# Reading a Nanobody Interface, One Substitution at a Time

Target, an SH3 domain-containing protein from Anaerococcus: MTYNPQHIEIKENKKSKYIDEEVQINGLYETIEDAKMYSKADDSTAFDSLDKGSVVTILEEAEKGFVRVDYNGNQAYVKVSLLKGI
Starting nanobody: QVQLQESGGGLVQAGGSLRLSCAASGRISKVPRMGWYRQAPGKERELVATISYHGYERYADSVRGRFTIARDNAKNTVYLQMNSLNPEDTAVYYCNALAVYDGSYLQENYWGQGTQVTVSS

Predicted complex (target, then binder):
């Protein structure tokens, strides 16, 4: 067997500066409203949007209340205040 | 492995009701989304309804107001209450779950075997 189709990520809880809960790195989160997708941790870089109820994986916490996420194999920054852990 | 077990399909008269159920089982840590799709002969599979982990519902326009989706997160079970059925609702109904099994952070879609719903006039 030359391929492992399963990629196992280590979940890690970290205290956030921007919400009253820990951010779980590699954890699953649901958008609580429509949320812009940004190419950088910067309000001027929006390029797309996630509908309310979309599910992402938080890859890392970034500056200015952004987190870097994976959505369907695509990475972007979103506001952590618009995410709720599942 | 994640398995989906569907129930509740069958034959019903137009104007009638059916309730579908689907339970996800296996080595599961979370099920971010559950839903129902349907496929009539000669047509592509189409969305009927989905429900997110926190209960955000989506419906196809053709079923809005007649069908209600619900889930029980403790049982990883999704339900579809289908009221005011008409012959155009005749199809195989497939349970779908976006699930993460134990030891993984990856989200994968799983499908049930399908259950036949037939609405006669």
């Amino acid at each position: 067997m030359t391929y492992n189709p399963q990629h196992i990520e280590i979940k890690e809880n970290k205290k956030s500066k921007y919400i009253d809960e820990e951010v779980q790195i590699n954890g699953l989160y649901e958008t609580i409203e429509d949320a812009k997708m940004y190419s950088k941790a910067d309000d001027s870089t929006a390029f797309d949007s996630l509908d309310k109820g979309s599910v992402v994986t938080i890859l890392e916490e970034a500056e200015k209340g952004f987190v870097r996420v994976d959505y369907n194999g695509n990475q972007a920054y979103v506001k952590v205040s618009l995410l709720k852990g599942i | 492995q994640v398995q989906l077990q569907e129930s509740g399909g069958g034959l019903v008269q137009a104007g009638g009701s059916l309730r579908l159920s689907c339970a996800a089982s296996g080595r599961i840590s979370k099920v971010p989304r559950m839903g129902w799709y349907r496929q009539a002969p000669g047509k592509e599979r189409e969305l009927v309804a989905t429900i997110s982990y926190h209960g955000y519902e989506r419906y196809a326009d053709s079923v809005r107001g007649r069908f209600t989706i619900a889930r029980d997160n403790a049982k990883n079970t999704v339900y579809l209450q289908m009221n005011s059925l008409n012959p155009e609702d005749t199809a195989v109904y497939y349970c779908n779950a976006l699930a993460v099994y134990d030891g993984s952070y990856l989200q994968e879609n799983y499908w049930g075997q399908g259950t036949q719903v037939t609405v006669s006039s």

These binding effects were calculated, not measured in a lab. The poses are models too, so whether any design really binds is unknown. Residue numbers simply count along each chain as shown.

In the starting model, all three CDRs touch the target. CDR2 gathers around target Glu30, a charged strand residue, with Lys84, Gly85 and Ile86 nearby. CDR1 rests on greasy target residues Leu28, Val55 and Ile86. CDR3 reaches Leu28 and Val55, plus His7 and Glu9 towards the target's N-terminus. Each variant below is compared with the current lead, which at first is the starting design.

## His54→Arg, Tyr56→Phe, Glu108→Gln

Categorise His54→Arg with Tyr56→Phe and Glu108→Gln: affinity-enhancing, affinity-reducing, or affinity-neutral?

Result: Predicted affinity-reducing; the lead stays. In CDR2, His54 hydrogen-bonds to target Glu30 through both backbone and side chain, and its side chain also bonds to Gly85's backbone. Tyr56 packs on Glu30, Ile32 and Lys52, while CDR3's Glu108 has no steady contact. The variant's model settles on no reliable pose, so its new contacts can't be read. Arg is bulkier than His, which may disturb this crowded spot.

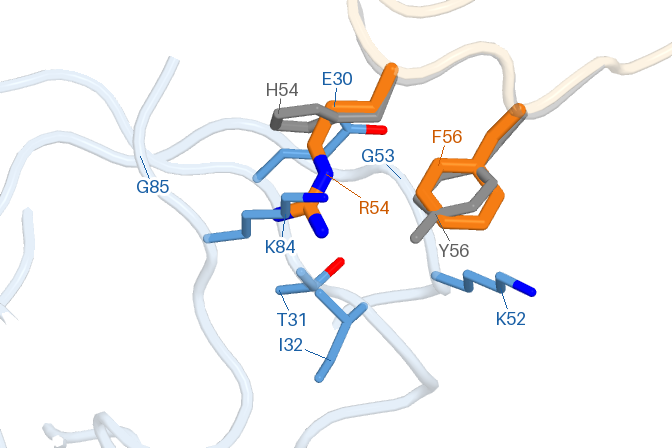
Close-up of His54→Arg and Tyr56→Phe near target Glu30, Lys52 and Gly85, with the old side chains gray, the new ones orange and the target's residues blue. Each close-up shows one of several predicted models, with close polar atoms joined by dashes; only those that persist from model to model count as bonds in the text.

## Ser52→Tyr, His54→Tyr, Tyr101→His

What is the net effect on binding when the current lead is altered to give the Ser52→Tyr, His54→Tyr, Tyr101→His variant?

Result: A net loss in predicted binding, so nothing carries forward. Ser52 and His54, both in CDR2, hydrogen-bond to target Glu30; Tyr101 in CDR3 touches nothing steadily. No dependable placement emerges for the variant. Two large rings replacing smaller side chains beside Glu30 may simply be too much bulk.

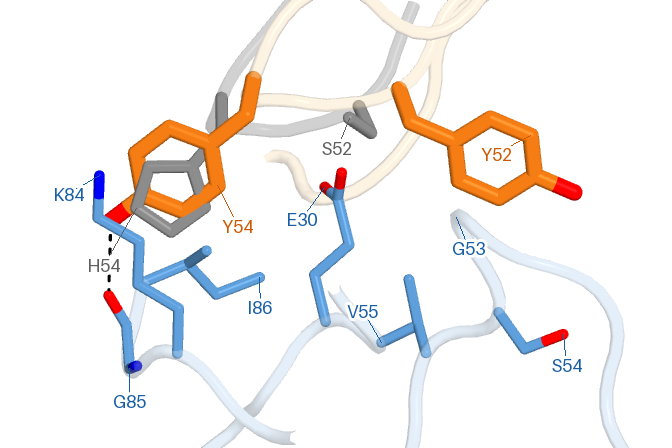
Close-up of Ser52→Tyr and His54→Tyr, with target Glu30, Lys84, Gly85 and Ile86 among the residues drawn.

## Tyr105→Phe, Gln107→Asn

Say we engineer Tyr105→Phe and Gln107→Asn into the binder. Gain, loss, or no real change in binding?

Result: Loss, by prediction, and the lead is unchanged. Both residues sit in CDR3, where Tyr105 packs on target Glu9 and Gln107 on Val55. The new pose is unresolved. Asn is shorter than Gln and still polar, so it may cover Val55 less well, though the pair can't be separated.

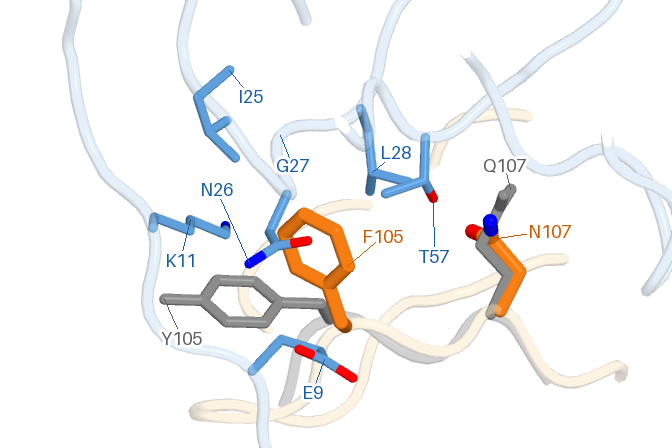
Close-up of Tyr105→Phe and Gln107→Asn, with target Glu9, Asn26, Leu28 and Thr57 among the residues drawn.

## Ser52→Asn, Tyr101→Gly

Would you expect Ser52→Asn with Tyr101→Gly to loosen this binder's hold on the target?

Result: Yes, it is predicted to loosen, and the lead stays. Ser52 hydrogen-bonds to target Glu30, whereas Tyr101 has no steady contact to lose. Asn can also hydrogen-bond, but it is larger than Ser and may not fit as neatly. Gly101 could matter too, by making CDR3 more flexible. The model offers no trustworthy pose to decide between them.

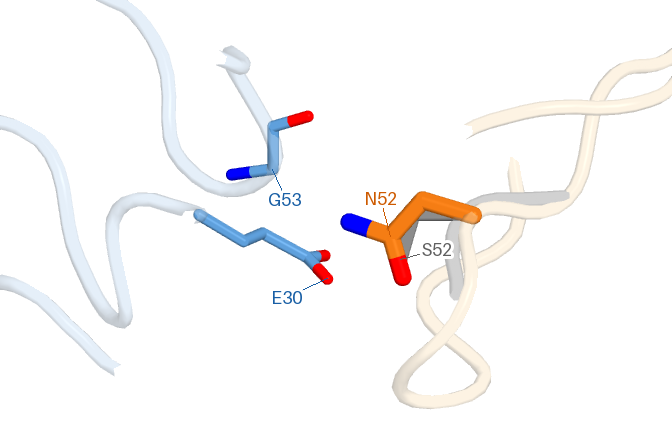
Close-up of Ser52→Asn beside target Glu30 and Gly53.

## Tyr101→Leu, Ser104→Gly, Tyr105→Ile

Answer with up, down, or flat: how does the Tyr101→Leu, Ser104→Gly, Tyr105→Ile variant affect binding?

Result: Down, as predicted, with no change of lead. All three positions are in CDR3. Tyr105 packs on target Glu9, Ser104 only grazes His7, and Tyr101 makes no steady contact. Swapping Tyr105 for Ile removes an aromatic ring from that contact, a possible cost, but the variant's pose is too uncertain to assign blame.

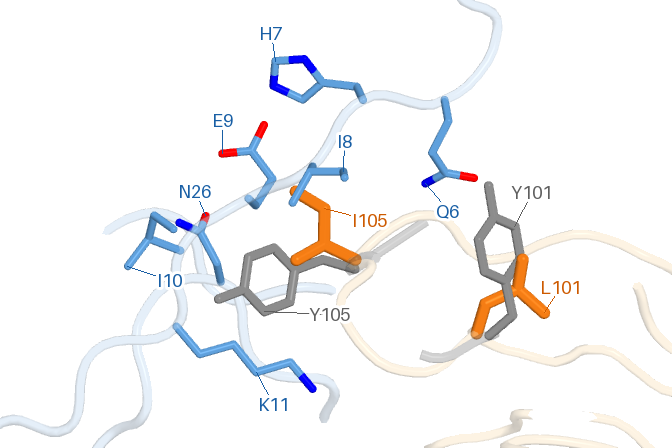
Close-up of Tyr101→Leu and Tyr105→Ile, with target His7, Ile8, Glu9 and Asn26 among the residues drawn.

## Pro32→Lys, Ser52→Asn

Categorise Pro32→Lys with Ser52→Asn: affinity-enhancing, affinity-reducing, or affinity-neutral?

Result: Affinity-reducing, the prediction says, so the lead holds. Pro32 in CDR1 packs on target Val55 and Ile86; Ser52 in CDR2 hydrogen-bonds to Glu30. No firm pose is found for the pair. A charged Lys is likely a poor match for two greasy neighbours.

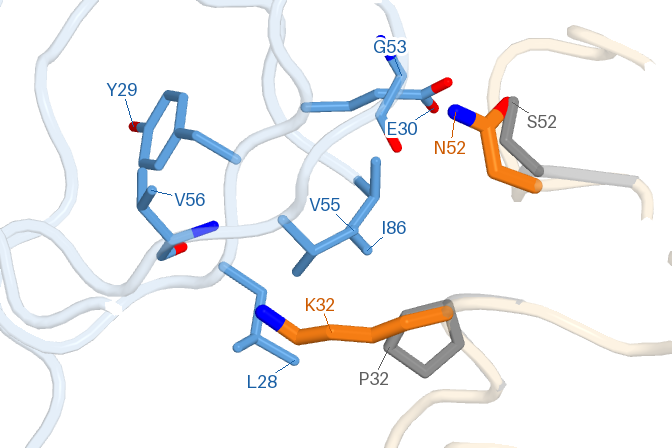
Close-up of Pro32→Lys and Ser52→Asn, with target Leu28, Glu30, Val55 and Ile86 among the residues drawn.

## Ser52→Thr, Tyr56→Glu, Val100→Phe

What is the net effect on binding when the current lead is altered to give the Ser52→Thr, Tyr56→Glu, Val100→Phe variant?

Result: A net loss, again predicted, and the lead remains. Ser52 bonds to target Glu30, Tyr56 packs on Glu30, Ile32 and Lys52, and CDR3's Val100 packs on Leu28. Glu56 would bring a negative charge near negatively charged Glu30, a plausible source of repulsion. With the pose undefined, the other two substitutions may share the cost.

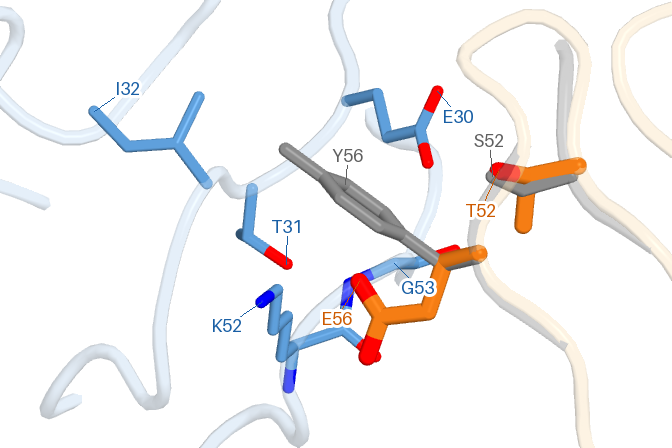
Close-up of Ser52→Thr and Tyr56→Glu, with target Glu30, Ile32 and Lys52 among the residues drawn.

## Tyr101→Ser, Tyr105→Asn, Gln107→Lys

Say we engineer Tyr101→Ser, Tyr105→Asn and Gln107→Lys into the binder. Gain, loss, or no real change in binding?

Result: A predicted loss; all three are dropped. In the lead, Tyr105 packs on target Glu9 and Gln107 on Val55, while Tyr101 is free of steady contacts. The variant's contacts are unreadable, but a charged Lys is an unpromising partner for greasy Val55.

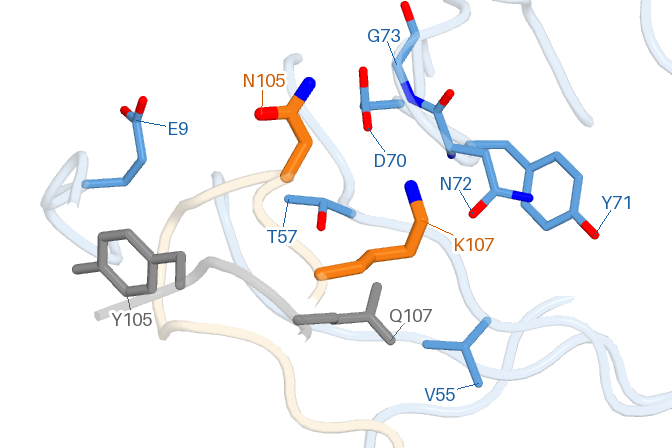
Close-up of Tyr105→Asn and Gln107→Lys, with target Glu9, Val55, Thr57 and Asn72 among the residues drawn.

## Ser52→Asn, Tyr56→Gln, Gly103→Ile

Would you expect Ser52→Asn, Tyr56→Gln and Gly103→Ile to loosen this binder's hold on the target?

Result: Yes, the modelled hold loosens, and the lead stays put. Ser52's bond to target Glu30 and Tyr56's packing on Glu30, Ile32 and Lys52 are both at stake; Gly103 in CDR3 just brushes Ile8. Gln56 lacks Tyr's broad ring, so packing probably suffers. The model can't place the variant well enough to confirm this.

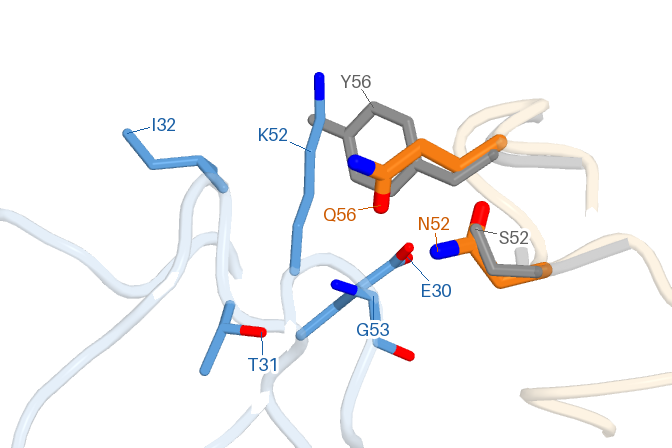
Close-up of Ser52→Asn and Tyr56→Gln, with target Glu30, Ile32 and Lys52 among the residues drawn.

## Tyr53→Arg, Tyr101→Arg

Answer with up, down, or flat: how does the Tyr53→Arg, Tyr101→Arg variant affect binding?

Result: Down, in the prediction, so neither Arg is kept. Tyr53 in CDR2 packs on target Ile86; Tyr101 has no steady partner. A charged Arg is likely to suit Ile86 less than an aromatic ring does, although no clear pose shows where either one goes.

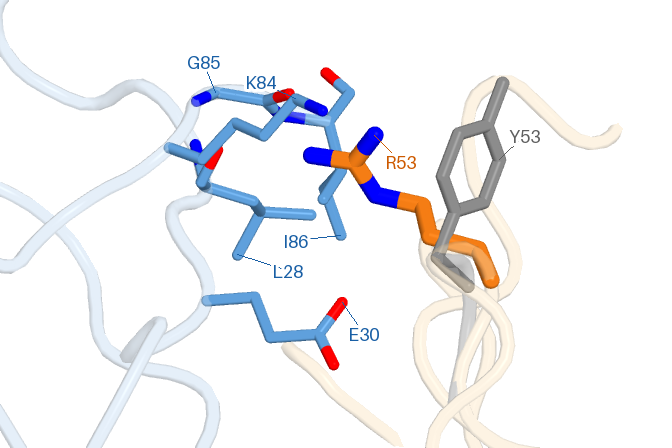
Close-up of Tyr53→Arg, with target Glu30, Lys84, Gly85 and Ile86 among the residues drawn.

## Ser104→Gln, Gln107→Met

Categorise Ser104→Gln with Gln107→Met: affinity-enhancing, affinity-reducing, or affinity-neutral?

Result: Affinity-neutral, as predicted, so the lead is retained. Ser104 loses its faint touch on target His7. Met107 keeps Gln107's packing on Val55 and adds Leu28, as greasy Met plausibly would. Yet the pose shifts: Lys30 gains a bond to Ile86's backbone, and Val100 gives up Leu28. These exchanges may roughly cancel.

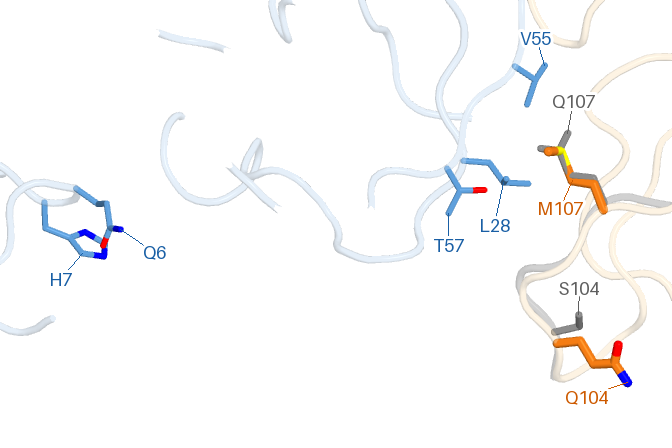
Close-up of Ser104→Gln and Gln107→Met, with target His7, Leu28 and Val55 among the residues drawn.

## Pro32→Leu, Tyr56→Leu

What is the net effect on binding when the current lead is altered to give the Pro32→Leu, Tyr56→Leu variant?

Result: A net loss of predicted binding, leaving the lead in place. Pro32 packs on target Val55 and Ile86, and Tyr56 on Glu30, Ile32 and Lys52. Leu32 is still greasy, so polarity isn't the problem there; Leu56 gives up an aromatic ring, which may be. The pose is left open, and so is the split between them.

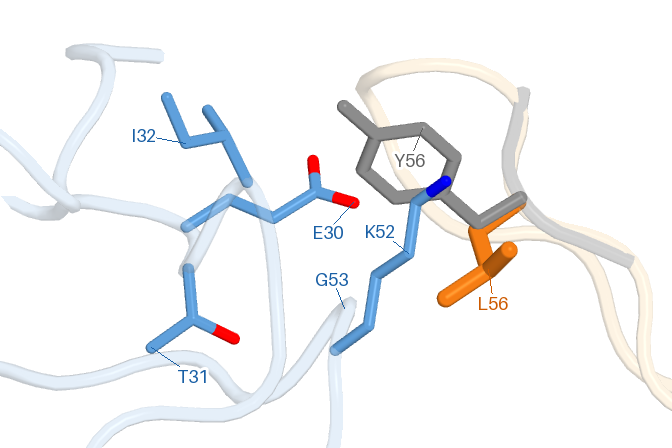
Close-up of Tyr56→Leu, with target Glu30, Ile32 and Lys52 among the residues drawn.

## Tyr105→Arg, Gln107→Pro

Say we engineer Tyr105→Arg and Gln107→Pro into the binder. Gain, loss, or no real change in binding?

Result: No real change is predicted, and the lead stays. Tyr105 leaves target Glu9, and Arg105 merely skims Asn26. Position 107 moves its packing from Val55 to Leu28. As the pose shifts, Leu98 picks up Val55 and Lys30 bonds to Ile86's backbone, but Val100 loses Leu28. Gains and losses seem to balance.

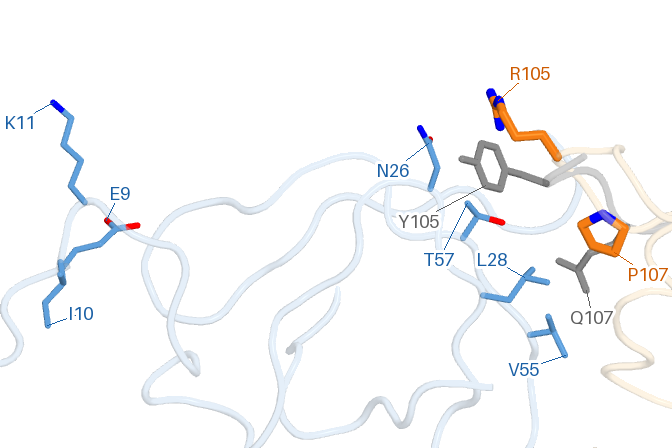
Close-up of Tyr105→Arg and Gln107→Pro, with target Glu9, Asn26, Leu28 and Val55 among the residues drawn.

## Pro32→Ala, Arg33→Lys

Would you expect Pro32→Ala with Arg33→Lys to loosen this binder's hold on the target?

Result: No, it is predicted to tighten it. Both CDR1 substitutions carry forward in a new lead. Ala32 keeps packing on target Val55 but releases Ile86, and position 33 has no steady contact before or after. The pose shifts, and Gln107's backbone gains a hydrogen bond to Asn72. Small, greasy Ala may ease the fit, though the two substitutions can't be told apart.

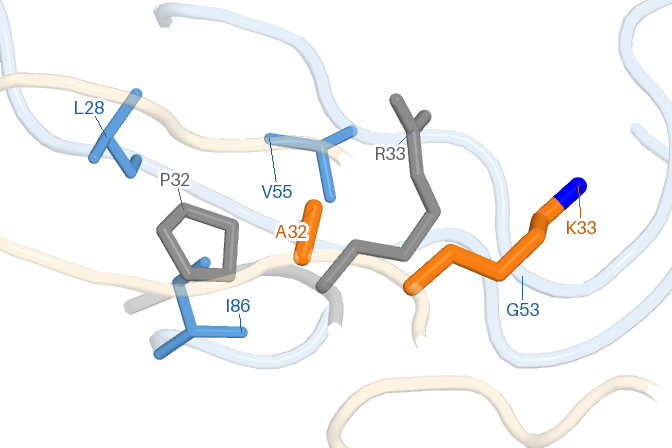
Close-up of Pro32→Ala and Arg33→Lys near target Leu28, Gly53, Val55 and Ile86.

## Tyr53→Ser, Asp102→Asn, Tyr105→Trp

Answer with up, down, or flat: how does the Tyr53→Ser, Asp102→Asn, Tyr105→Trp variant affect binding?

Result: Down, and by a large predicted margin; the lead stands. Tyr53's backbone bonds to target Glu30 while its ring packs on Ile86. In this lead Tyr105 packs on Thr57, Leu59 and Asp70, and Asp102 has no steady contact. Ser53 is probably too small to cover Ile86. The variant's pose remains unclear, so Trp105 may also contribute.

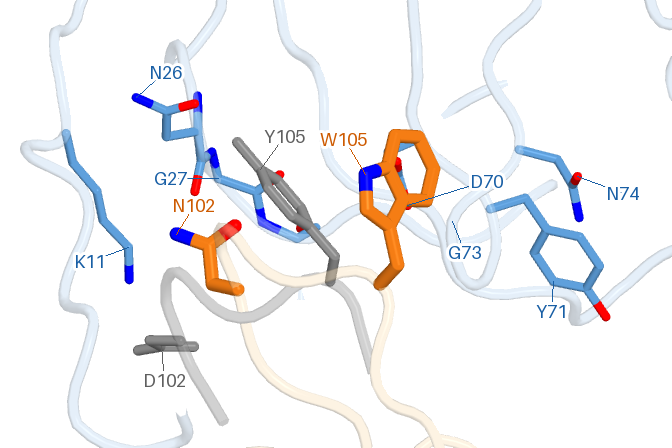
Close-up of Asp102→Asn and Tyr105→Trp, with target Asn26, Leu28 and Asp70 among the residues drawn.

## Arg27→Ser, Tyr101→Leu, Asp102→Tyr

Categorise Arg27→Ser with Tyr101→Leu and Asp102→Tyr: affinity-enhancing, affinity-reducing, or affinity-neutral?

Result: Predicted affinity-enhancing, and all three join the new lead. None of these positions, one in CDR1 and two in CDR3, touches the target steadily before or after. The only gain listed is elsewhere: Tyr56 now packs on target Glu30 and Ile32. The contacts don't explain how the substitutions bring that about.

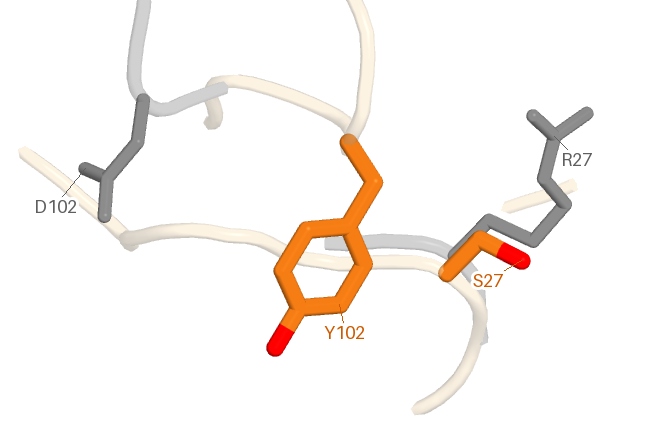
Close-up of Arg27→Ser and Asp102→Tyr, with the old binder laid onto the new pose and no target residue near enough to be drawn.

## Tyr105→Ile, Leu106→Phe, Gln107→Pro

What is the net effect on binding when the current lead is altered to give the Tyr105→Ile, Leu106→Phe, Gln107→Pro variant?

Result: A net gain in predicted binding, and all three substitutions are carried forward. Ile105 gives up several of Tyr105's contacts, including a bond to target Asn26, but packs on Asn26 and Thr57 and bonds to Thr57 through its backbone. Phe106 trades Pro5 and Asn72 for Thr57, Leu59 and Asp70. Pro107 gives up hydrogen bonds at Val55 and Asn72 to pack on Leu28. Elsewhere, Lys33 bonds to Gly53's backbone and Leu98 packs on Val55, while His54's side chain loses its bond to Glu30 and Tyr56 its packing on Glu30 and Ile32. Greasier CDR3 packing may outweigh the lost polar contacts.

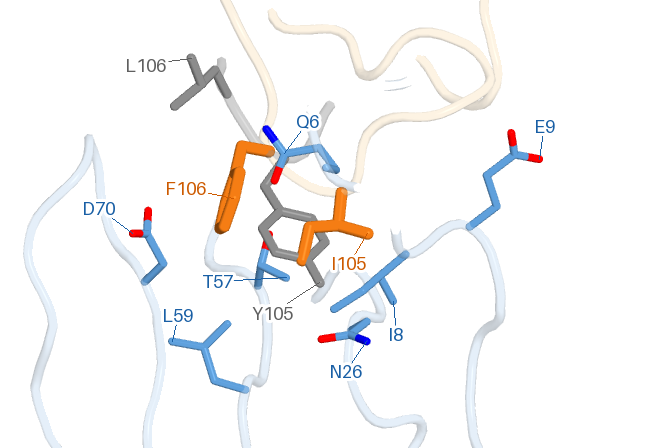
Close-up of Tyr105→Ile and Leu106→Phe, with target Asn26, Thr57, Leu59 and Asp70 among the residues drawn.

## Lys33→Arg, Tyr53→Ala

Say we engineer Lys33→Arg and Tyr53→Ala into the binder. Gain, loss, or no real change in binding?

Result: Loss, and a large one by prediction; the lead keeps Lys33 and Tyr53. Lys33 bonds to target Gly53's backbone, and Tyr53 packs on Ile86 while its backbone bonds to Glu30. Ala53 removes the ring that covers Ile86, a likely cost. Arg33 keeps the positive charge but is bulkier, and without a settled pose its share is unknown.

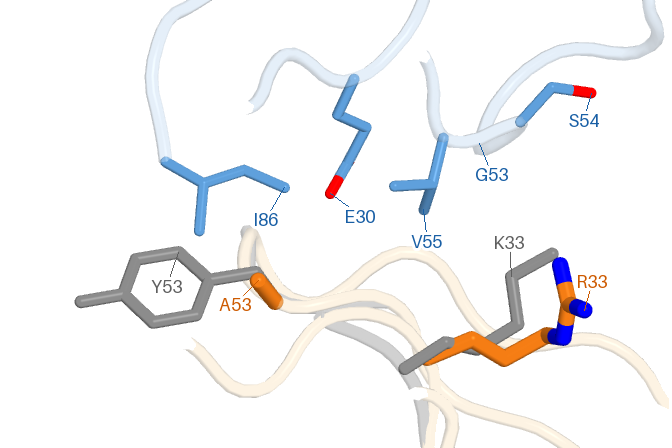
Close-up of Lys33→Arg and Tyr53→Ala, with target Glu30, Gly53, Val55 and Ile86 among the residues drawn.

## The design that leads at the end

The overall best is the Tyr105→Ile, Leu106→Phe, Gln107→Pro variant, which also carries Arg27→Ser, Pro32→Ala, Arg33→Lys, Tyr101→Leu and Asp102→Tyr. It is predicted to bind far better than the starting design.

Final nanobody: QVQLQESGGGLVQAGGSLRLSCAASGSISKVAKMGWYRQAPGKERELVATISYHGYERYADSVRGRFTIARDNAKNTVYLQMNSLNPEDTAVYYCNALAVLYGSIFPENYWGQGTQVTVSS

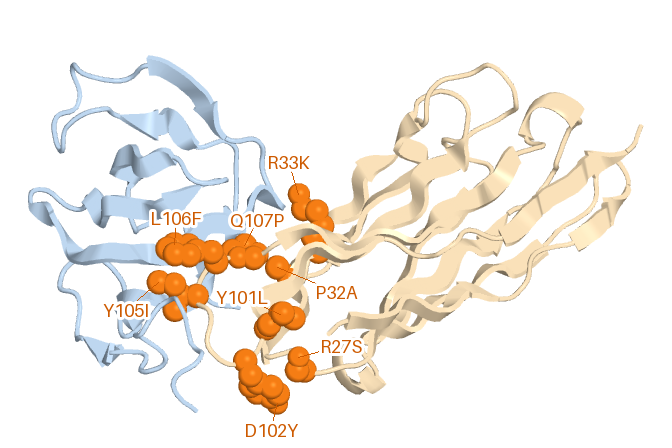
The whole final complex, with the target pale blue, the binder pale orange, and the side chains that differ from the start shown as orange spheres.

## What this target wants from a binder

The predictions favor a CDR2 that stays close to target Glu30. Ser52, small and polar, bonds to it, and every replacement tried there (Asn, Thr, Tyr) sits in a losing variant. His54 and Tyr53 also hold Glu30 through their backbones, while His54 reaches Gly85 and Tyr53 covers Ile86. Arg or Tyr at 54, and Arg, Ser or Ala at 53, appear only in losing variants. So do Phe, Glu, Gln and Leu at 56, where Tyr is best kept. All of these came with other substitutions, so the advice is cautious.

In CDR1, a small greasy residue at 32 suits Val55: Ala appears in a gain, Lys and Leu in losses. Lys33 is worth keeping for its bond to Gly53's backbone.

In CDR3, the favored pattern is greasy: Leu98 on Val55, Val100 and Pro107 on Leu28, Ile105 on Asn26 and Thr57, and Phe106 on Thr57, Leu59 and Asp70. Context matters, since Ile105 also appears in a losing variant, and Pro107 in a neutral one. At 107, polar Asn and charged Lys look like choices to avoid. Finally, positions without direct contacts, such as 27, 101 and 102, can still accompany a predicted gain, so they deserve testing even when the contacts can't say why.